# Refining a nanobody against a bacterial TfoX domain protein

The target is a bacterial TfoX N-terminal domain-containing protein: MEGQTDVEEKKMFGGLCFMVNGKMCVCVRTDEIMCRLDPETFESILSKKKARPMIHNGHLMKGFVFVNEEDIKTKKEMEYWIQLSLEYNKKAPSTKKKAKKTSQKKPGKK

The starting design is a 114-residue nanobody: QVQLVESGGGLVQAGGSLRLSCAASGSISSFKVMGWYRQAPGKQRELVAAIIMYSFKFYADSVKGRFTLSRDNAKNTVYLQMNSLKPEDTAVYYCNVFSGEPYWGQGTQVTVSS

Backbone model:
Amino acid sequence: MEGQTDVEEKKMFGGLCFMVNGKMCVCVRTDEIMCRLDPETFESILSKKKARPMIHNGHLMKGFVFVNEEDIKTKKEMEYWIQLSLEYNKKAPSTKKKAKKTSQKKPGKK
Amino acid sequence: QVQLVESGGGLVQAGGSLRLSCAASGSISSFKVMGWYRQAPGKQRELVAAIIMYSFKFYADSVKGRFTLSRDNAKNTVYLQMNSLKPEDTAVYYCNVFSGEPYWGQGTQVTVSS
């Protein structure tokens, strides 16, 4: 991985998800990958590439796309999707901000 | 059913090298993730290195620059070259592949003496 990065894997979304710096980056599923791309530009990519957006309960999950394994025919194509995911991962705001320290309870009731 | 056979573990002095091999039976072209995990006594199993769809490689921070993962599709084999070994690398190393579900090898012991 370019630069200092923490990479972990977790079983999520029906697949094996690679977390990069605490943020989901790419998930490998049975016959497809799920990529987390820039929510501001991913629709442009969908218009050019064989991929489909993630839709949940009628809602477009911005930035999330699925790419069928059959549509990843070369190493270059795999690297394209992974690199797009890594580029966004560098920009994505961390959702793992520390909880407010003053909100931490001493061990007591609980 | 997928079977995985690990080899290459053993005892080595700190600073030394080992090369682990994992040979897979079955259709290796269907393996979406291939890699290595390790588990030291009293610790949780942790990811060491993985290759996704045969092109993209991830490494744990603790092994970056020292370990190199490679894949030989013609031999249905993945390799972990481990250089500059440290006593902290002592663990049972497990080959892992993912193709819809995980498959694990039996493990090979790596022991690094100071």

The model cannot place this nanobody on the target with confidence. All structures and binding effects here are computed, not measured, and may be mistaken. Each round mutates the current lead, whose residues are numbered sequentially rather than by an antibody scheme.

## Round 1: p.Pro102Arg

Pro102 lies in CDR3, with no reliable contacts to describe. Predicted binding shows a large gain over the starting design, making this variant the current lead. Arg102 forms a salt bridge with target Glu9 and packs against Leu16, so its charged tip and long stem probably help anchor the loop.

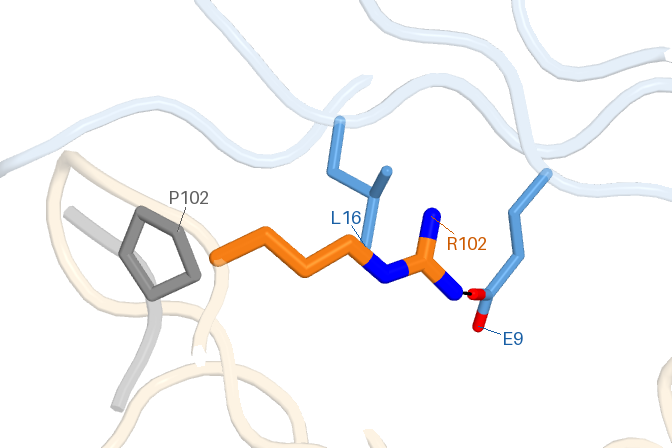
p.Pro102Arg near Glu9 and Leu16, with the old side chain gray, the new one orange and target residues blue. In every panel, a dashed line is a polar contact in that particular model; only those that persist from model to model count as bonds in the text.

## Round 2: p.Phe98Trp/p.Ser99Arg

In CDR3, Phe98 rests on target Gly15 and Leu16, while Ser99 has no stable partner. The predicted call is that binding is down, so the lead stays. Trp98 additionally reaches target Val28 and Arg29, and Arg99 finds no partner. These contacts do not explain the loss.

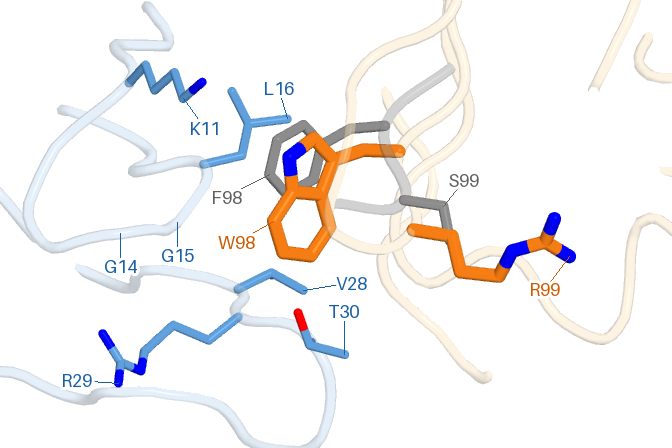
p.Phe98Trp/p.Ser99Arg near target Gly15, Leu16, Val28 and Arg29.

## Round 3: p.Val33Ala/p.Ser55Lys/p.Tyr59Phe

CDR1's Val33 packs against target Leu16, Phe18 and Val28. In CDR2, Ser55 meets target Lys75 and Tyr59 grazes Val7. These mutations make for a much worse predicted binder and are discarded. No reliable pose remains. Shrinking Val33 may leave a hydrophobic gap, or Lys55 may repel target Lys75.

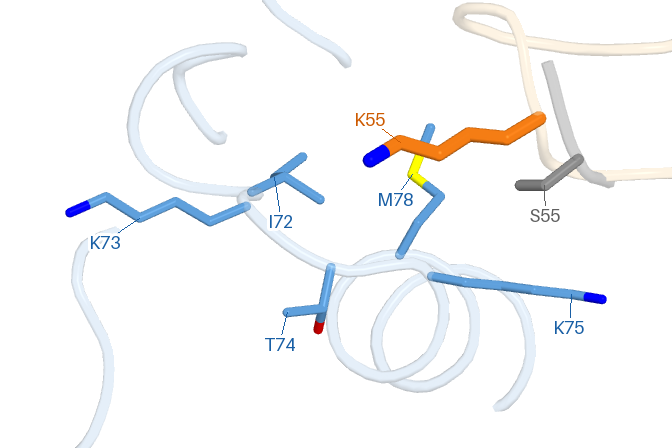
p.Ser55Lys beside target Lys73, Thr74 and Lys75.

## Round 4: p.Met53Leu/p.Phe98Trp

CDR2's Met53 touches target Glu69 and Met78, and Phe98 touches Gly15 and Leu16. Predicted binding is roughly level with the current lead, which stays. Leu53 adds target Ile33 and Trp98 adds Lys11, but Arg102 leaves Leu16, perhaps offsetting them.

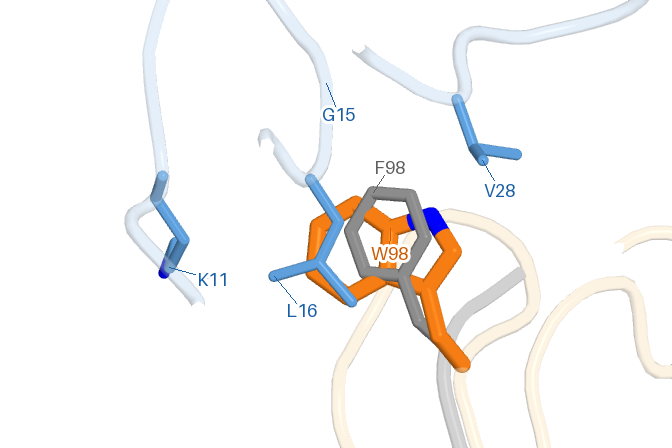
p.Phe98Trp among target Lys11, Gly15, Leu16 and Val28.

## Round 5: p.Arg102Tyr

Arg102 pairs with target Glu9 and leans on Leu16. The modelled call is that binding is down, and arginine stays. Tyr102 hydrogen-bonds to target Glu9 and packs against it, Lys11 and Leu16, while binder Leu47 loses Glu9. The neutral ring seems to suit this acidic spot less well.

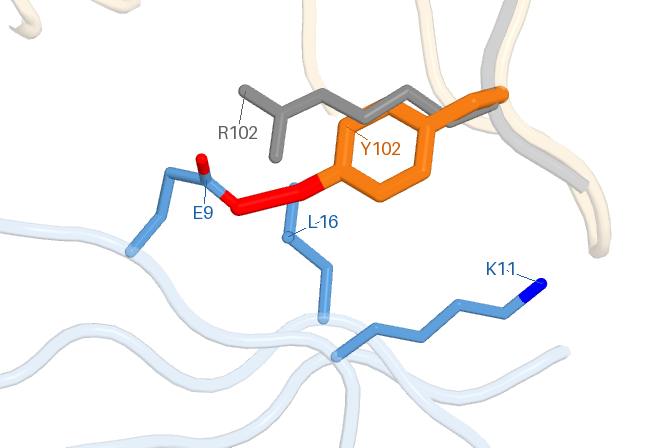
p.Arg102Tyr with target Glu9, Lys11 and Leu16.

## Round 6: p.Tyr59Leu/p.Arg102Trp

Tyr59 only brushes target Val7, whereas Arg102 holds Glu9 and Leu16. The pair makes for a far worse predicted binder and is dropped. The model no longer settles on a pose. Losing the salt bridge to a bulky ring is a plausible cause, though Leu59 may contribute.

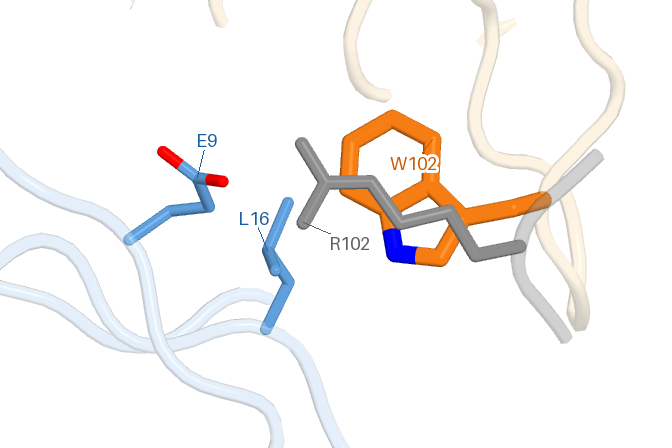
p.Arg102Trp near target Glu9 and Leu16.

## Round 7: p.Phe56Tyr/p.Phe98Trp/p.Arg102Gln

CDR2's Phe56 touches target Ile82, Phe98 covers Gly15 and Leu16, and Arg102 engages Glu9 and Leu16. The computed result is near parity, leaving the lead unchanged. Tyr56 adds target Glu79, Trp98 adds Val28 and Arg29, and Gln102 keeps Leu16 while hydrogen-bonding to Glu9. Binder Ala50 and Phe58 lose target Phe18, and binder Ile52 loses Val28. Gains and losses may cancel, and the salt bridge appears dispensable in this combination.

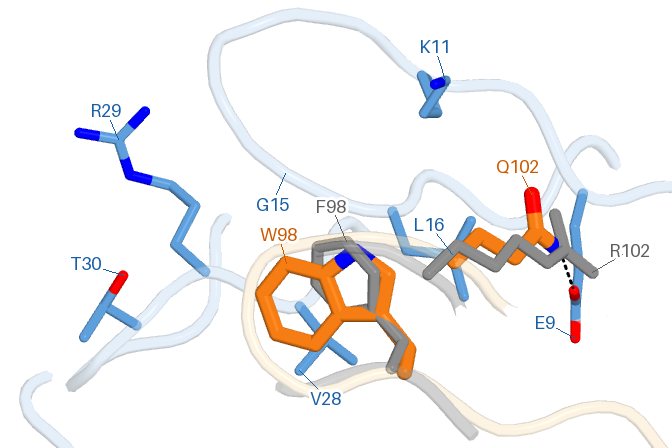
p.Phe98Trp/p.Arg102Gln near target Glu9, Leu16, Val28 and Arg29.

## Round 8: p.Ser30Tyr/p.Phe58Arg/p.Phe98Tyr

CDR1's Ser30 has no lasting contact, CDR2's Phe58 packs against target Val7 and Phe18, and Phe98 meets Gly15 and Leu16. Predicted binding is sharply down, so none is kept. The pose becomes uncertain. Placing charged Arg58 on a hydrophobic patch is a likely culprit, although it is not tested alone.

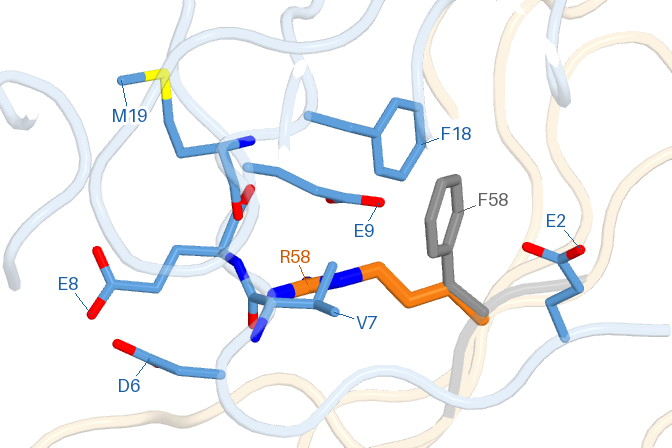
p.Phe58Arg, overlaid on the earlier design's pose, near target Val7 and Phe18.

## Round 9: p.Phe56Val/p.Phe58Leu/p.Arg102Gly

Phe56 contacts target Ile82, Phe58 contacts Val7 and Phe18, and Arg102 contacts Glu9 and Leu16. The trio makes for a worse predicted binder and is set aside. The nanobody shifts: Val56 touches target Met78, Glu79 and Ile82, Leu58 moves to Leu86, and Gly102 holds nothing. Binder Val33 and Ala50 also leave target Phe18, suggesting that the smaller side chains loosen the grip on the target's strands.

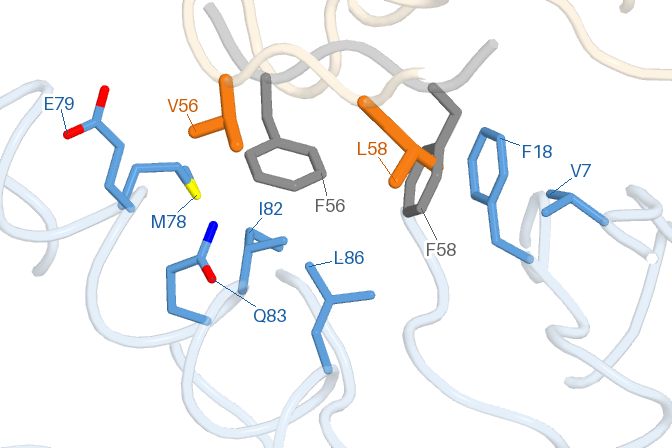
p.Phe56Val/p.Phe58Leu near target Phe18, Met78, Ile82 and Leu86.

## Round 10: p.Met53Leu/p.Phe56Tyr/p.Lys57Ile

Within CDR2, Met53 touches target Glu69 and Met78, Phe56 touches Ile82, and Lys57 has no consistent partner. The predicted result is a gain, and all three enter the lead. Leu53 adds target Ile33, Tyr56 adds Met78 and Glu79, and Ile57 remains unengaged. Broader packing on the target's helix may help, but Leu53 and Tyr56 each appeared in a level round, so credit stays with the combination.

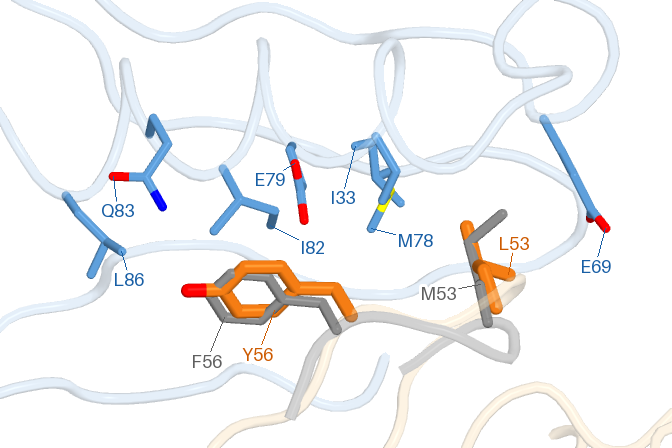
p.Met53Leu/p.Phe56Tyr with target Ile33, Glu69, Met78, Glu79 and Ile82.

## Round 11: p.Ile52Trp/p.Arg102Lys

CDR2's Ile52 sits among target Phe18, Val28 and Met78, while Arg102 pairs with Glu9 and touches Lys11 and Leu16. Modelled binding is far down, and the lead stands. Trp52 trades target Met78 for Val26 and Ile82, and binder Ala50 loses Phe18, hinting at crowding. Lys102 retains only target Leu16, so positive charge alone does not secure the salt bridge.

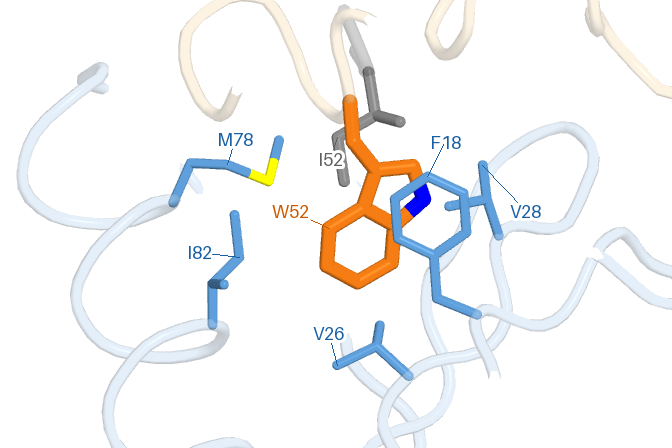
p.Ile52Trp among target Phe18, Val26, Val28, Met78 and Ile82.

## Round 12: p.Ala50Lys

CDR2's Ala50 lies against target Phe18. Lysine makes for a much worse predicted binder, so alanine stays. No dependable pose emerges, probably because a long, charged side chain cannot fit where a methyl group meets the ring.

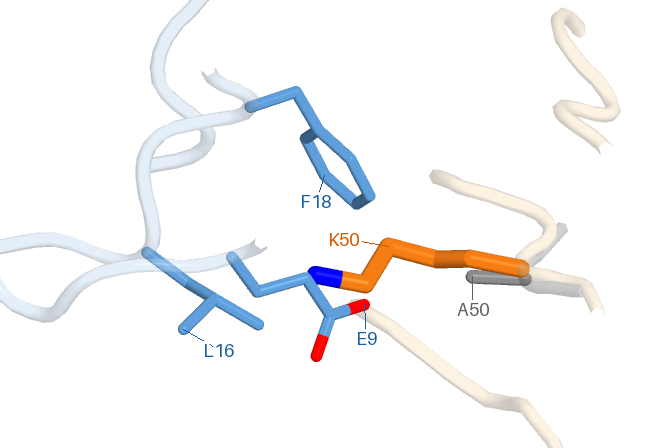
p.Ala50Lys, overlaid on the earlier design's pose, near target Glu9, Leu16 and Phe18.

## Round 13: p.Ile52Met/p.Ser55Asp

Ile52 packs against target Phe18, Val28 and Met78, and Ser55 touches Lys75. The computed result is a gain, and both mutations carry forward. Met52 keeps the same partners, and binder Tyr54 gains target Met78. Flexible methionine may fit more easily. Asp55 could complement target Lys75 at a distance, but it makes no persistent contact.

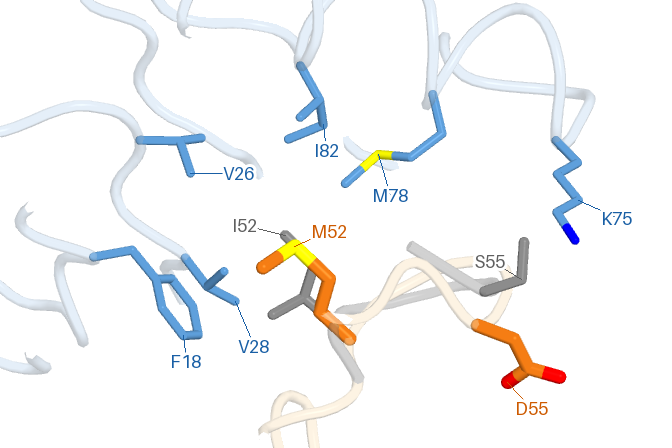
p.Ile52Met/p.Ser55Asp near target Phe18, Val28, Lys75 and Met78.

## Round 14: p.Met52Leu/p.Tyr54Gln

Met52 contacts target Phe18, Val28 and Met78. CDR2's Tyr54 hydrogen-bonds to the backbone of target Ile72 and Lys73 and packs along Ile72 to Lys75 and Met78. Predicted binding is up, and this becomes the current lead. Leu52 preserves its contacts, Gln54 keeps both backbone bonds but stops packing on target Ile72, and binder Tyr56 picks up Met78. Slimmer glutamine may let CDR2 settle better, though leucine could equally be responsible.

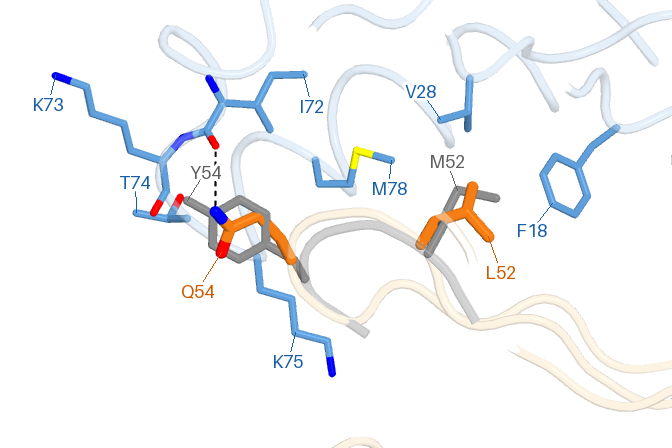
p.Met52Leu/p.Tyr54Gln with target Phe18, Val28, Ile72, Lys73 and Met78.

## Round 15: p.Leu52Phe/p.Phe98Trp

Leu52 sits against target Phe18, Val28 and Met78, and Phe98 against Gly15 and Leu16. The larger rings make for a far worse predicted binder and are dropped. Both keep their partners and Trp98 adds target Lys11, but the pose moves. Binder Arg45 gains a salt bridge to target Glu9, while binder Val33, Leu47 and Ala50 each lose a contact. Since Trp98 also appears in level rounds, crowding by Phe52 is the likelier cause.

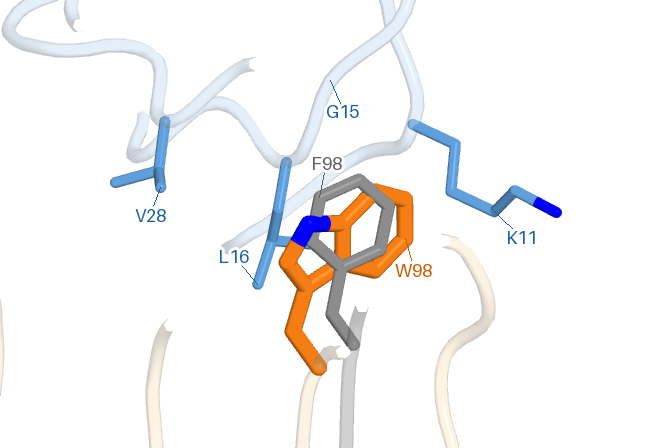
p.Phe98Trp near target Lys11, Gly15, Leu16 and Val28.

## Round 16: p.Asp55Gly/p.Phe58Leu

Asp55 skims target Lys75, and Phe58 spans Val7, Phe18 and Val26. The predicted result is a large loss, so the lead is retained. Gly55 still skims target Lys75, but Leu58 keeps only Phe18. Binder Leu47 loses target Glu9, and Gln54 loses its bond to Lys73. Leucine may underfill the patch, and glycine may slacken the loop.

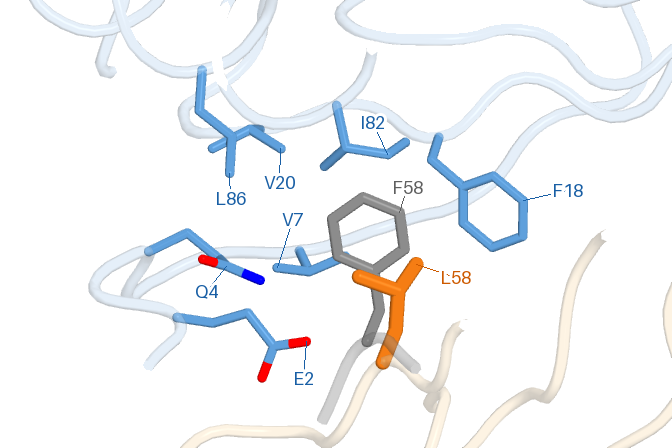
p.Phe58Leu near target Val7, Phe18 and Val20.

## Round 17: p.Leu53Arg/p.Arg102Gln

Leu53 packs against target Glu69 and Met78, while Arg102 engages Glu9, Lys11 and Leu16. Computed binding is steeply down, and neither mutation is kept. Arg53 forms a salt bridge with target Glu69 but leaves Met78, and Gln102 retains only Leu16. Binder Gln54 swings from target Lys73 and Lys75 to Glu69. The new charge pair apparently cannot repay these losses.

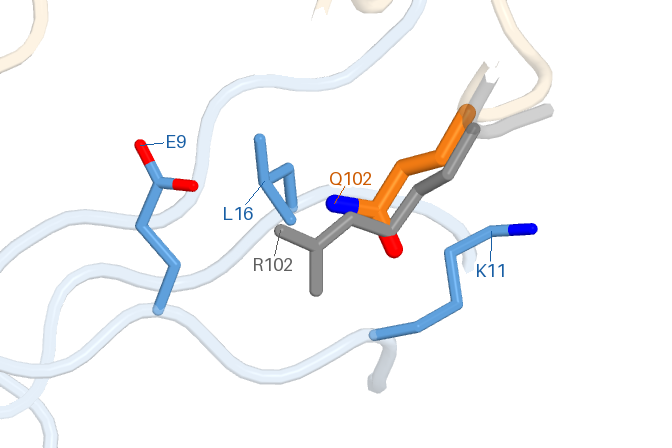
p.Arg102Gln beside target Glu9, Lys11 and Leu16.

## Round 18: p.Lys32Asn

CDR1's Lys32 forms salt bridges with target Asp31 and Glu69. Asparagine makes for a much worse predicted binder, so lysine stays. Asn32 finds no firm partner, the nanobody shifts, and binder Leu52, Leu53 and Gln54 each lose a contact. Lysine's reach and charge probably hold this side of the interface in register.

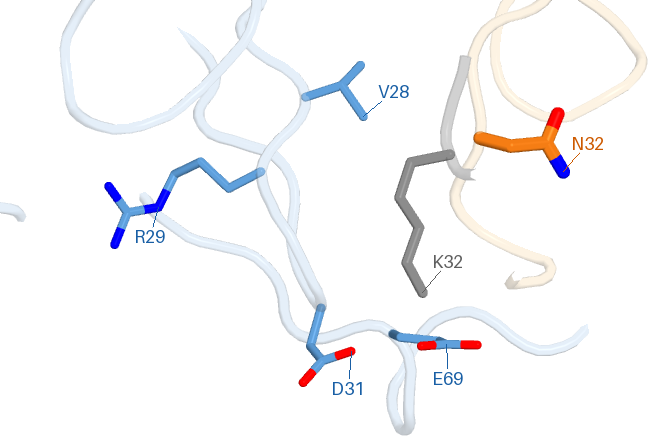
p.Lys32Asn near target Asp31 and Glu69.

## The final design

The best design comes from round 14 and carries p.Ile52Leu/p.Met53Leu/p.Tyr54Gln/p.Ser55Asp/p.Phe56Tyr/p.Lys57Ile/p.Pro102Arg. It has a confidently modelled interface and far better predicted binding than the start.

Its sequence is: QVQLVESGGGLVQAGGSLRLSCAASGSISSFKVMGWYRQAPGKQRELVAAILLQDYIFYADSVKGRFTLSRDNAKNTVYLQMNSLKPEDTAVYYCNVFSGERYWGQGTQVTVSS

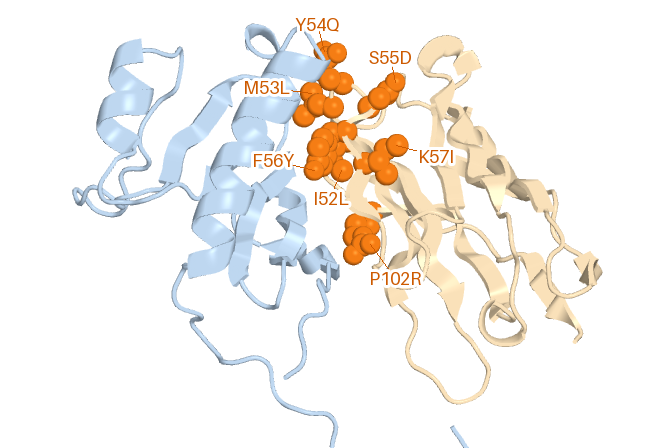
The final complex, with the target pale blue, the binder pale orange and side chains that differ from the start as orange spheres.

## What this target wants

The predictions favor a closely fitted hydrophobic center on target Leu16, Phe18, Val28 and Met78. The binder supplies Val33, a small Ala50, medium-sized Leu52 and Leu53, and aromatic Phe58 and Phe98, with Tyr56 extending along the helix to target Ile82.

Around that center, they favor long, positive side chains facing acids: binder Lys32 against target Asp31 and Glu69, and binder Arg102 against target Glu9. Binder Gln54 adds hydrogen bonds to the backbone of the target's Ile72–Lys73 loop. From the framework, Tyr37 hydrogen-bonds to target Glu9, Leu47 packs on Val7 and Glu9, and Asp61 bonds to the Thr5 backbone.

The clearest changes to avoid, each tested alone, are lysine at binder position 50, asparagine at 32 and tyrosine at 102. Combined mutations also argue against aromatic bulk at 52, arginine at 53 and replacing Phe58, while no variant with Trp98 improves predicted binding. Extra contacts are a poor guide when they come at the expense of the central packing.